# Designing a nanobody against PqqD

Target, the bacterial pyrroloquinoline quinone biosynthesis protein PqqD: MKCLQRNPDIVWRHEKRREQEILKALEGGEDVSDRGSVILIISGMMHQLNLVGGAVWDLCDGSRTLDQIVDEMARDFDVEREILREDVEEFVNDLVERGWLAHV

Starting nanobody, the binder: EVQLQASGGGLVQAGGSLRLSCAASRSVQTMYSLGWYRQAPGKQRELVASIYINGITNYPDSVKGRFAISRDNAENTVYLQMNSLKPEDTAVYYCNTEDWTMEQFWGQGTQVTVSS

The two are predicted to dock like this:
């Protein structure tokens, strides 16, 4: 089974203070749909991942298979594992297609 | 990547109720956020209800206590229950979701008309 790795040519940053602000806002019932926790610079353009997408991105360091990523995500989100797996797989496949992730 | 289909609009008398439905092409359980927005002629689109992955909901004061958002994970559908409708609730209603890359997806609108 292949592992997932971020494209090493992509500049990215996990905005940890912003993530903490997003988590607090979410607990307070505020609209957080315009706030990302991970920022990527790709071909001179800024892209963002929200709290969930950012969590997947953090795990894609070349050491984890898709199922291992799903297992770690399932600890943090109250979602049926099989449903989560489908969505993680689609997200990962989309990012592989974009060249943001690769199988290694 | 996410397809949304809103339905359930129509003509209703003031004080009446309607339930809007938004069917999704993917599981609603893992969507980071889902929302209902409305746009009346000549006005900007405004949020009227949102529900987040953790189940927390948000409503503006203009609809709080009258509108309720909910989701049905088994049917991949999000609902907007609208009660005590007023003529000022007349608008086209849209559902929306954000994927994990923060891309926004919108459904087709459904017209709600509240007569006095």
């Amino acid at each position: 089974m292949k592992c997932l790795q971020r494209n090493p040519d992509i500049v990215w940053r996990h905005e940890k203070r912003r993530e903490q602000e997003i988590l607090k806002a979410l607990e307070g019932g505020e609209d957080v749909s315009d706030r990302g926790s991970v920022i990527l610079i790709i071909s001179g353009m800024m892209h963002q991942l929200n709290l969930v997408g950012g969590a997947v991105w953090d795990l894609c360091d070349g050491s984890r298979t898709l199922d291992q990523i799903v297992d770690e995500m399932a600890r943090d989100f109250d979602v049926e594992r099989e449903i989560l797996r489908e969505d993680v797989e689609e997200f990962v496949n989309d990012l592989v297609e974009r060249g943001w992730l690769a199988h290694v | 990547e996410v397809q949304l289909q809103a339905s359930g609009g129509g003509l209703v008398q003031a004080g009446g109720s309607l339930r809007l439905s938004c069917a999704a092409s993917r599981s609603v359980q893992t969507m980071y956020s889902l929302g209902w927005y409305r746009q009346a002629p000549g006005k900007q689109r405004e949020l009227v209800a949102s529900i987040y992955i953790n189940g927390i909901t948000n409503y503006p004061d203009s609809v709080k206590g009258r509108f309720a958002i909910s989701r049905d994970n088994a049917e991949n559908t999000v609902y907007l229950q609208m009660n005590s409708l007023k003529p000022e609730d007349t608008a086209v209603y849209y559902c929306n979701t954000e994927d994990w890359t923060m891309e926004q997806f919108w459904g087709q609108g459904t017209q709600v008309t509240v007569s006095s």

Numbering is sequential along each chain, not by an antibody scheme. The site includes target helix residues such as L26, V52, D87 and F91, a strand bearing Q48 and L49, and loops around D31 and V79. Structures and outcomes alike are computed, with each effect found by comparing predicted interfaces and none measured. Each variant is made from the baseline, the best design so far, and judged against it.

## CDR3 and the neighboring loops

What happens on changing W to L at position 100 in CDR3?

Result: The variant ranks far worse. Binder W100 lies against target V52, G53, V56, D87, V88 and F91 and forms a backbone hydrogen bond with target N50. With leucine, the binder cannot be placed reliably, which suggests that this mostly hydrophobic patch needs a larger side chain.

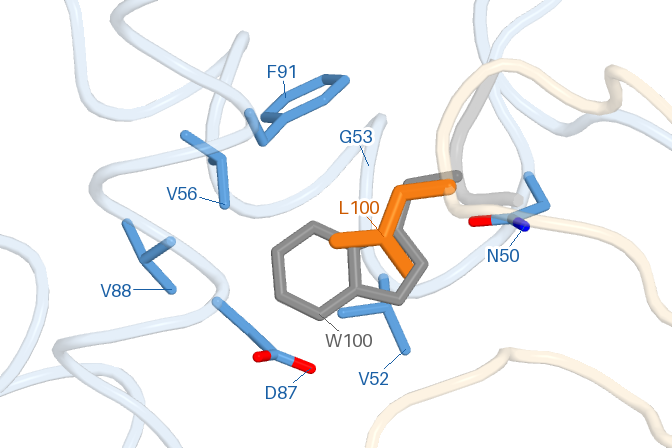
W to L at position 100 near target V52 and F91, with the old side chain gray, the new one orange and target residues blue. Only one of the repeated predictions is pictured each time, with dashes for its possible hydrogen bonds; only those that persist from model to model count as bonds in the text.

How does I to Y at position 56 in CDR2 fare?

Result: The calculation favors it, and it joins the baseline. Isoleucine only grazes target L26, E27 and G29, whereas tyrosine rests against L26 and E27. Its longer, flat side chain probably reaches the helix surface more easily.

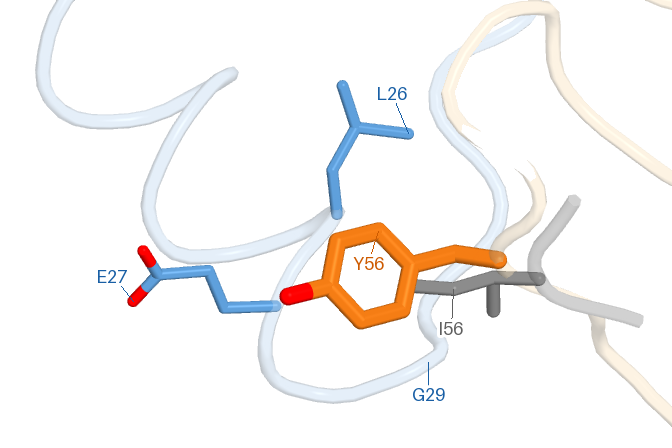
I to Y at position 56, with target L26, E27 and G29.

What about Y to F at position 32 in CDR1?

Result: The ranking is about the same, so tyrosine stays. Both rings contact target N50, L51 and V52. Phenylalanine adds target L26 and V32, while binder R26 loses a salt bridge to target D87. The hydroxyl appears dispensable.

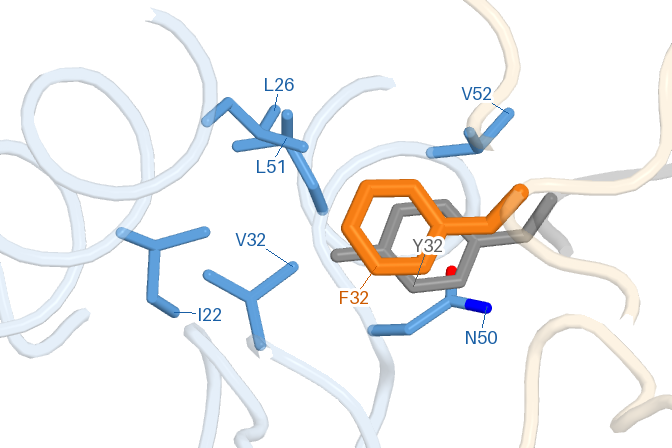
Y to F at position 32, with target L26, N50, L51 and V52.

What follows from Q to E at position 104 in CDR3?

Result: This variant ranks worse. Glutamine brushes target S33, and glutamate makes no lasting contact. So small a loss explains little, though the new charge may be repelled by target D34.

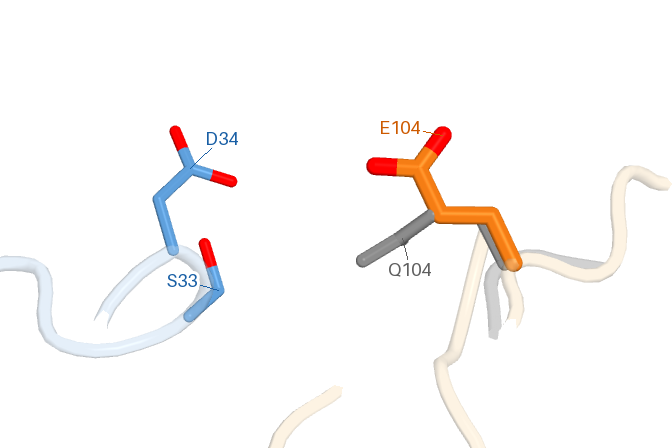
Q to E at position 104, with target S33 and D34.

And M to G at position 102, also in CDR3?

Result: The calculation disfavors it. Methionine fits among target D34, R35, G36, Q48, L49 and N50, while glycine only skims D34 and N50. Removing the side chain probably leaves a gap between loop and strand and makes CDR3 more flexible.

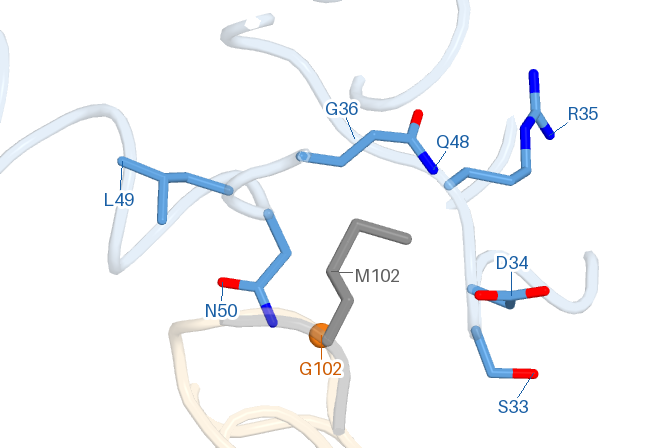
M to G at position 102, with target D34 to G36 and Q48 to N50.

## CDR1 and contacts elsewhere on the site

What does Q to R at position 29 in CDR1 do?

Result: It ranks far worse. Glutamine sits against target V79 and I83 and hydrogen bonds to the backbone of E80. Arginine trades these for a salt bridge with target E86, and binder T30 loses target V79 and L84. The new charge pair seems to come at the cost of the loop's close fit.

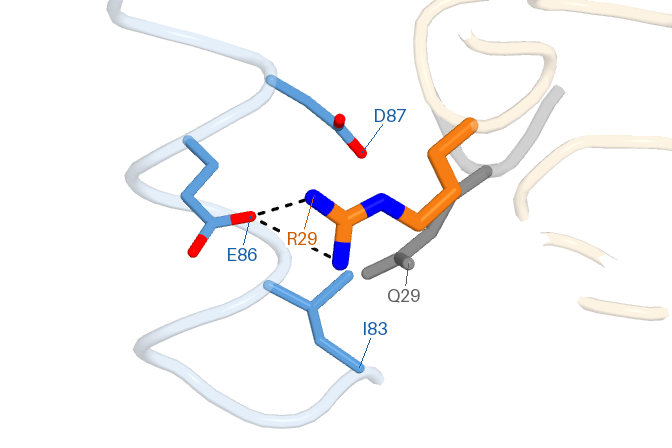
Q to R at position 29 near target I83, E86 and D87, with the old binder laid onto the new pose.

How do S to I at position 27 in CDR1 and T to E at position 57 in CDR2 fare together?

Result: The pair is strongly disfavored. Serine lightly touches target I83 and D87, and isoleucine settles onto I83. Position 57 only grazes target G29 either way. Binder Q29 loses its hydrogen bond to target E80, so CDR1 may be displaced, but neither change can be singled out.

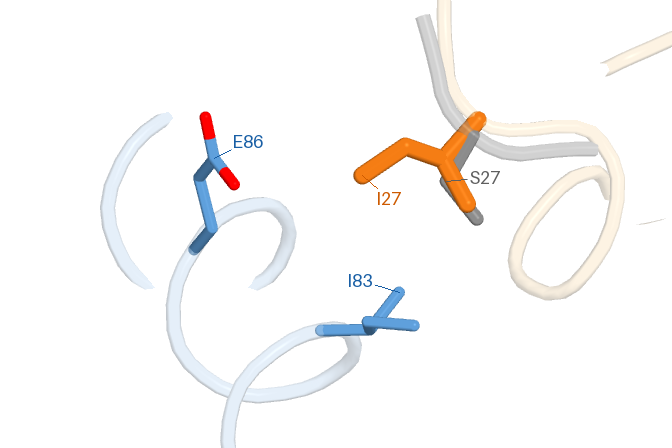
S to I at position 27, with target I83 and E86.

What if Q to E at position 29 accompanies E to Q at position 98 in CDR3?

Result: The variant ranks far worse. In the baseline, binder Q29 meets the target's V79 and E80, and binder E98 meets target S33 and N50. The variant yields no dependable pose, so its contacts cannot show which change is responsible.

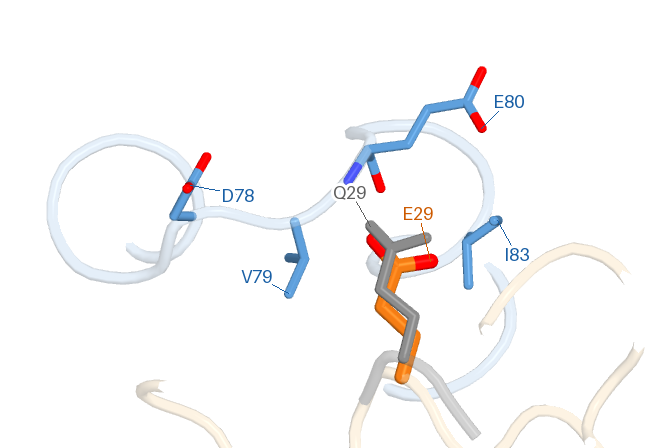
Q to E at position 29 near target D78, V79, E80 and I83, with the variant laid onto the earlier design's pose.

What about E to Q at position 98 alone?

Result: It ranks better and is carried forward. Glutamine keeps the hydrogen bond to target N50 and adds one to the backbone of target S33, which glutamate merely rests against. An amide can donate hydrogen bonds and avoids placing negative charge near target D34, both plausible advantages. This points to E29 as the problem in the preceding pair.

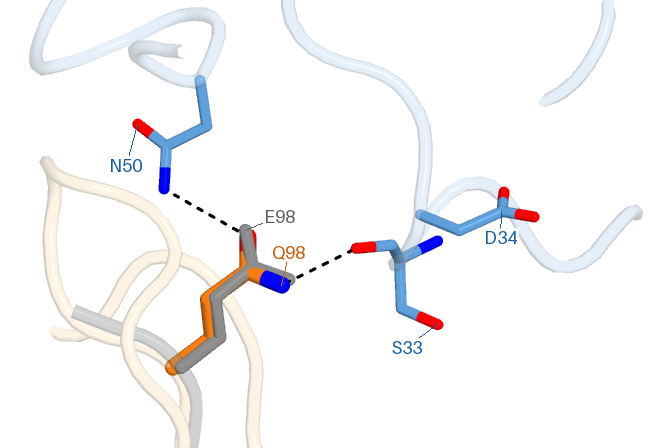
E to Q at position 98, with target S33, D34 and N50.

## Around target F91 and the D31 loop

How does T to Q at position 101 in CDR3 compare?

Result: The calculation strongly disfavors it. Both side chains contact target L49 and F91, and glutamine adds a hydrogen bond to target D94. The contacts do not explain the drop, although compact, branched threonine may support the loop's shape better.

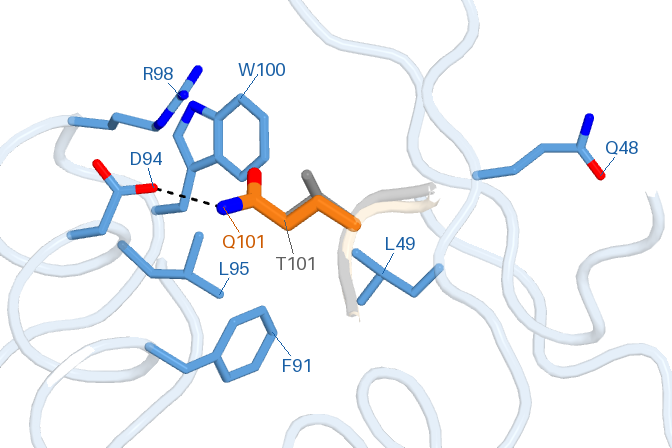
T to Q at position 101, with target L49, F91 and D94.

What happens when Q to E at position 29 is combined with T to Q at position 101?

Result: This ranks far worse too. The baseline has binder Q29 on target V79 and binder T101 on target L49 and F91, but the variant has no trustworthy placement. Both variants carrying E29 lose their pose, possibly through repulsion from target D78 and E80, though E29 is never tested alone.

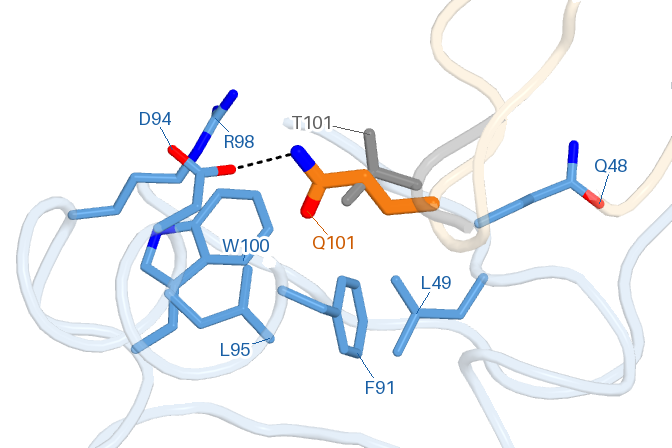
T to Q at position 101 in the paired variant, with target L49, F91 and D94.

What comes of N to D at position 58 in CDR2?

Result: The variant is heavily disfavored. Asparagine lies along target G29, E30 and D31, while aspartate retains only G29. Since the two are nearly the same shape, repulsion from the acidic target loop is the likely cause.

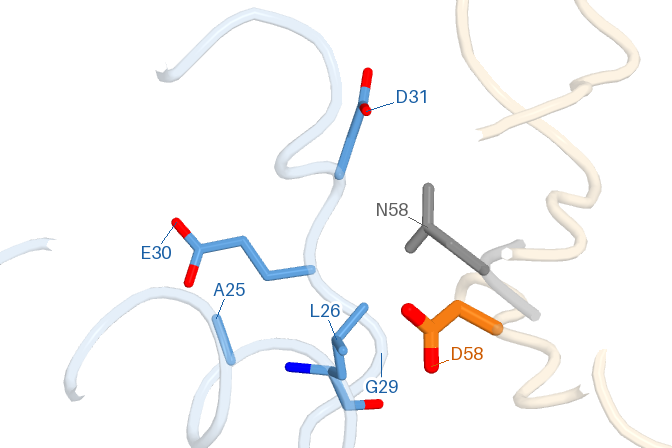
N to D at position 58, with target G29, E30 and D31.

How about Y to W at position 32 in CDR1?

Result: The calculation shows no clear preference, and tyrosine remains. Tryptophan keeps target N50, L51 and V52 and reaches I22, while binder I53 shifts from target V52 to V79. The position seems to accept aromatic rings of different sizes.

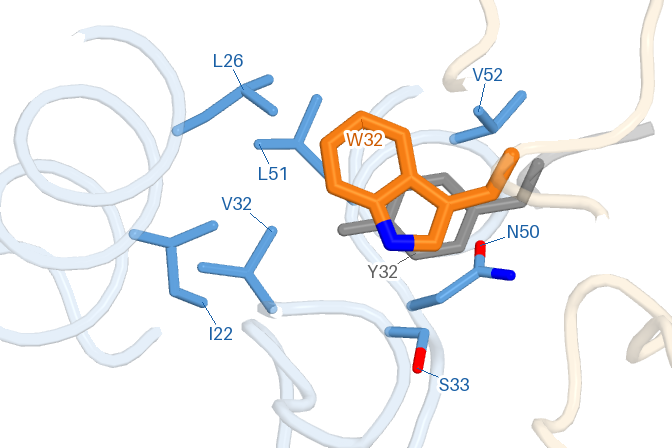
Y to W at position 32, with target I22, N50, L51 and V52.

And W to F at position 100?

Result: It ranks far worse. Phenylalanine preserves the backbone hydrogen bond to target N50 and most of the packing, but does not reach target V56. A single ring probably fills this space less completely than tryptophan's fused rings.

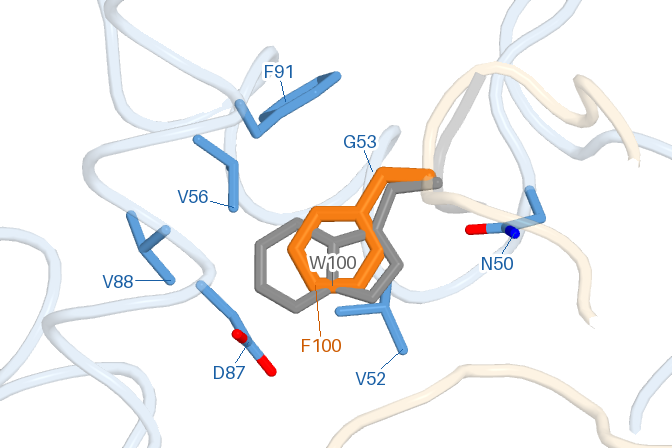
W to F at position 100, with target N50, V52, V56 and F91.

## CDR2 and its partners in CDR1 and CDR3

What is the effect of Y to F at position 52 in CDR2?

Result: The calculation disfavors this variant. Tyrosine hydrogen bonds to target D31 and to the backbone of target V32 and S33. Phenylalanine lies against target L26, D31 and V32 without those bonds, suggesting that a polar tip is useful here.

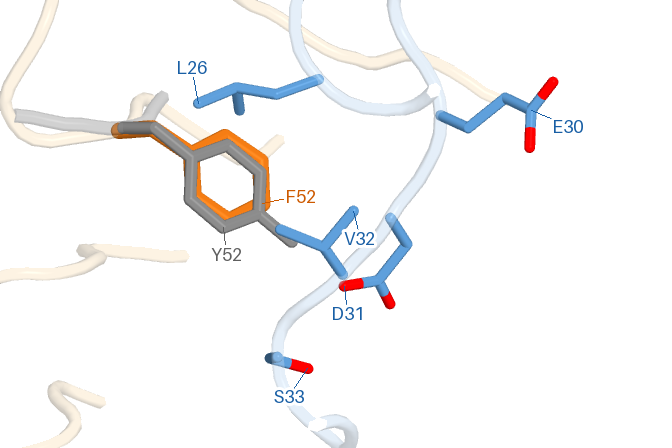
Y to F at position 52, with target L26, D31, V32 and S33.

How does T to S at position 30 in CDR1 rank?

Result: It comes out about level, so threonine is kept. Serine retains the hydrogen bond to target D87 but gives up contact with target V79, I83 and L84. The hydroxyl seems to matter more than the methyl group.

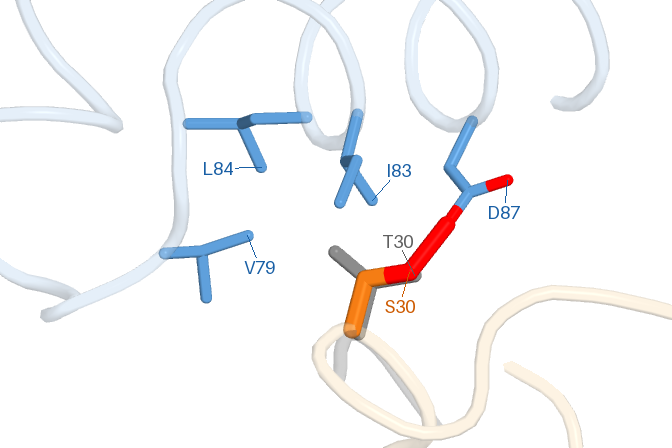
T to S at position 30, with target V79, I83, L84 and D87.

What happens with S to L at position 33 in CDR1 plus N to G at position 58 in CDR2?

Result: The pair is favored and becomes the baseline. Binder S33 has no persistent contact, whereas leucine rests on target V32 and S33. Glycine gives up asparagine's contacts with target G29, E30 and D31 and only brushes L26 and E27.

The surrounding interface also rearranges. Binder framework residue Y37 gains a hydrogen bond to target D31, and binder Y52 leaves that loop for target E19 and L23. Added hydrophobic contact and extra room may both contribute, but their effects are not separated.

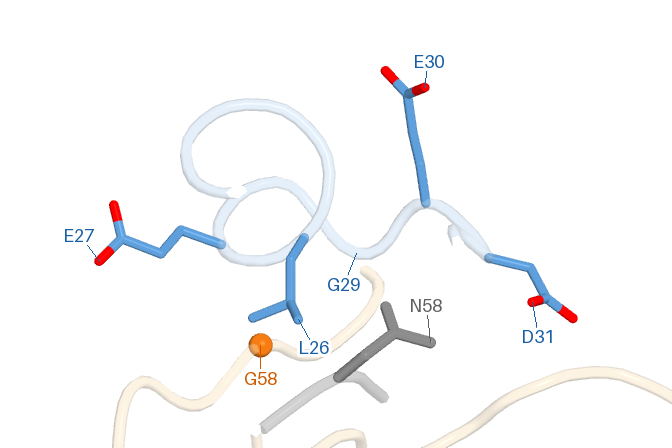
N to G at position 58, with target L26, E27, G29, E30 and D31.

What about Y to T at position 59 in CDR2 with W to Y at position 100?

Result: Together they rank worse. Position 59 only skims the target near G28 and G29, before and after. Y100 keeps the backbone hydrogen bond to target N50 but loses target V88. That fits the other replacements of tryptophan, though either change could be responsible.

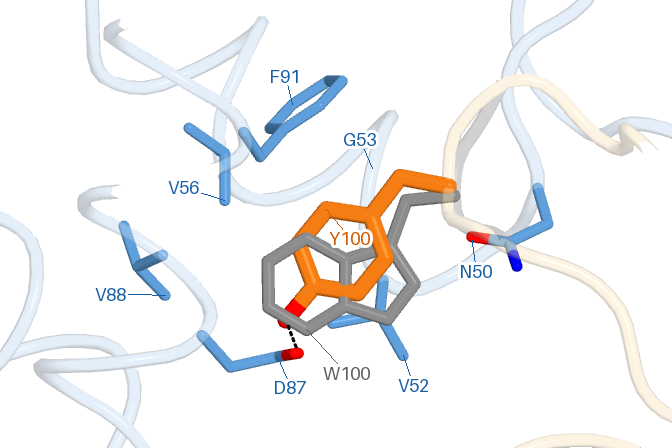
W to Y at position 100, with target N50, V52, V88 and F91.

How do Y to K at position 52 and Y to E at position 56, both in CDR2, compare?

Result: The ranking holds roughly steady, and the baseline stays. Lysine replaces tyrosine's hydrogen bond to target E19 with a salt bridge and still contacts target L26. E56 keeps target L23 but loses E27. A gain at one position could be masking a loss at the other.

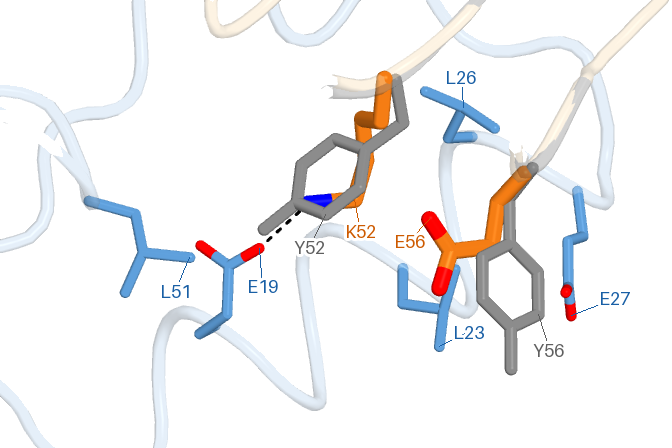
Y to K at position 52 and Y to E at position 56, with target E19, L23, L26 and E27.

## The whole interface

The best design carries I to Y at position 56, E to Q at position 98, S to L at position 33 and N to G at position 58. It ranks far better than the start, with a confidently predicted interface.

Its sequence: EVQLQASGGGLVQAGGSLRLSCAASRSVQTMYLLGWYRQAPGKQRELVASIYINGYTGYPDSVKGRFAISRDNAENTVYLQMNSLKPEDTAVYYCNTQDWTMEQFWGQGTQVTVSS

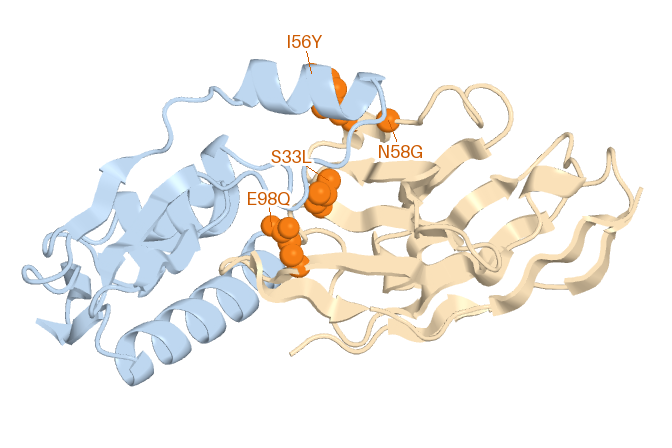
The whole final complex, with the target pale blue, the binder pale orange and side chains that differ from the start as orange spheres.

In CDR3, the predictions favor large, aromatic W100 against target V52, V88 and F91, compact T101 on target L49, and M102 filling the space between loop and strand. They prefer a neutral amide at binder position 98, beside target S33 and N50.

In CDR1, they favor Q29 beside target V79 and E80, and they accept either small hydroxyl side chain at position 30 and any of the aromatics tried at position 32. L33 is favored together with G58 in CDR2. That loop also fares better with a polar tip at position 52 and with tyrosine over isoleucine at position 56.

The calculations weigh against shrinking binder W100 or M102, lengthening T101, charging position 29, or putting acids at positions 58, 98 and 104, near this target's acidic loop. An extra salt bridge or hydrogen bond does not by itself earn a better predicted ranking.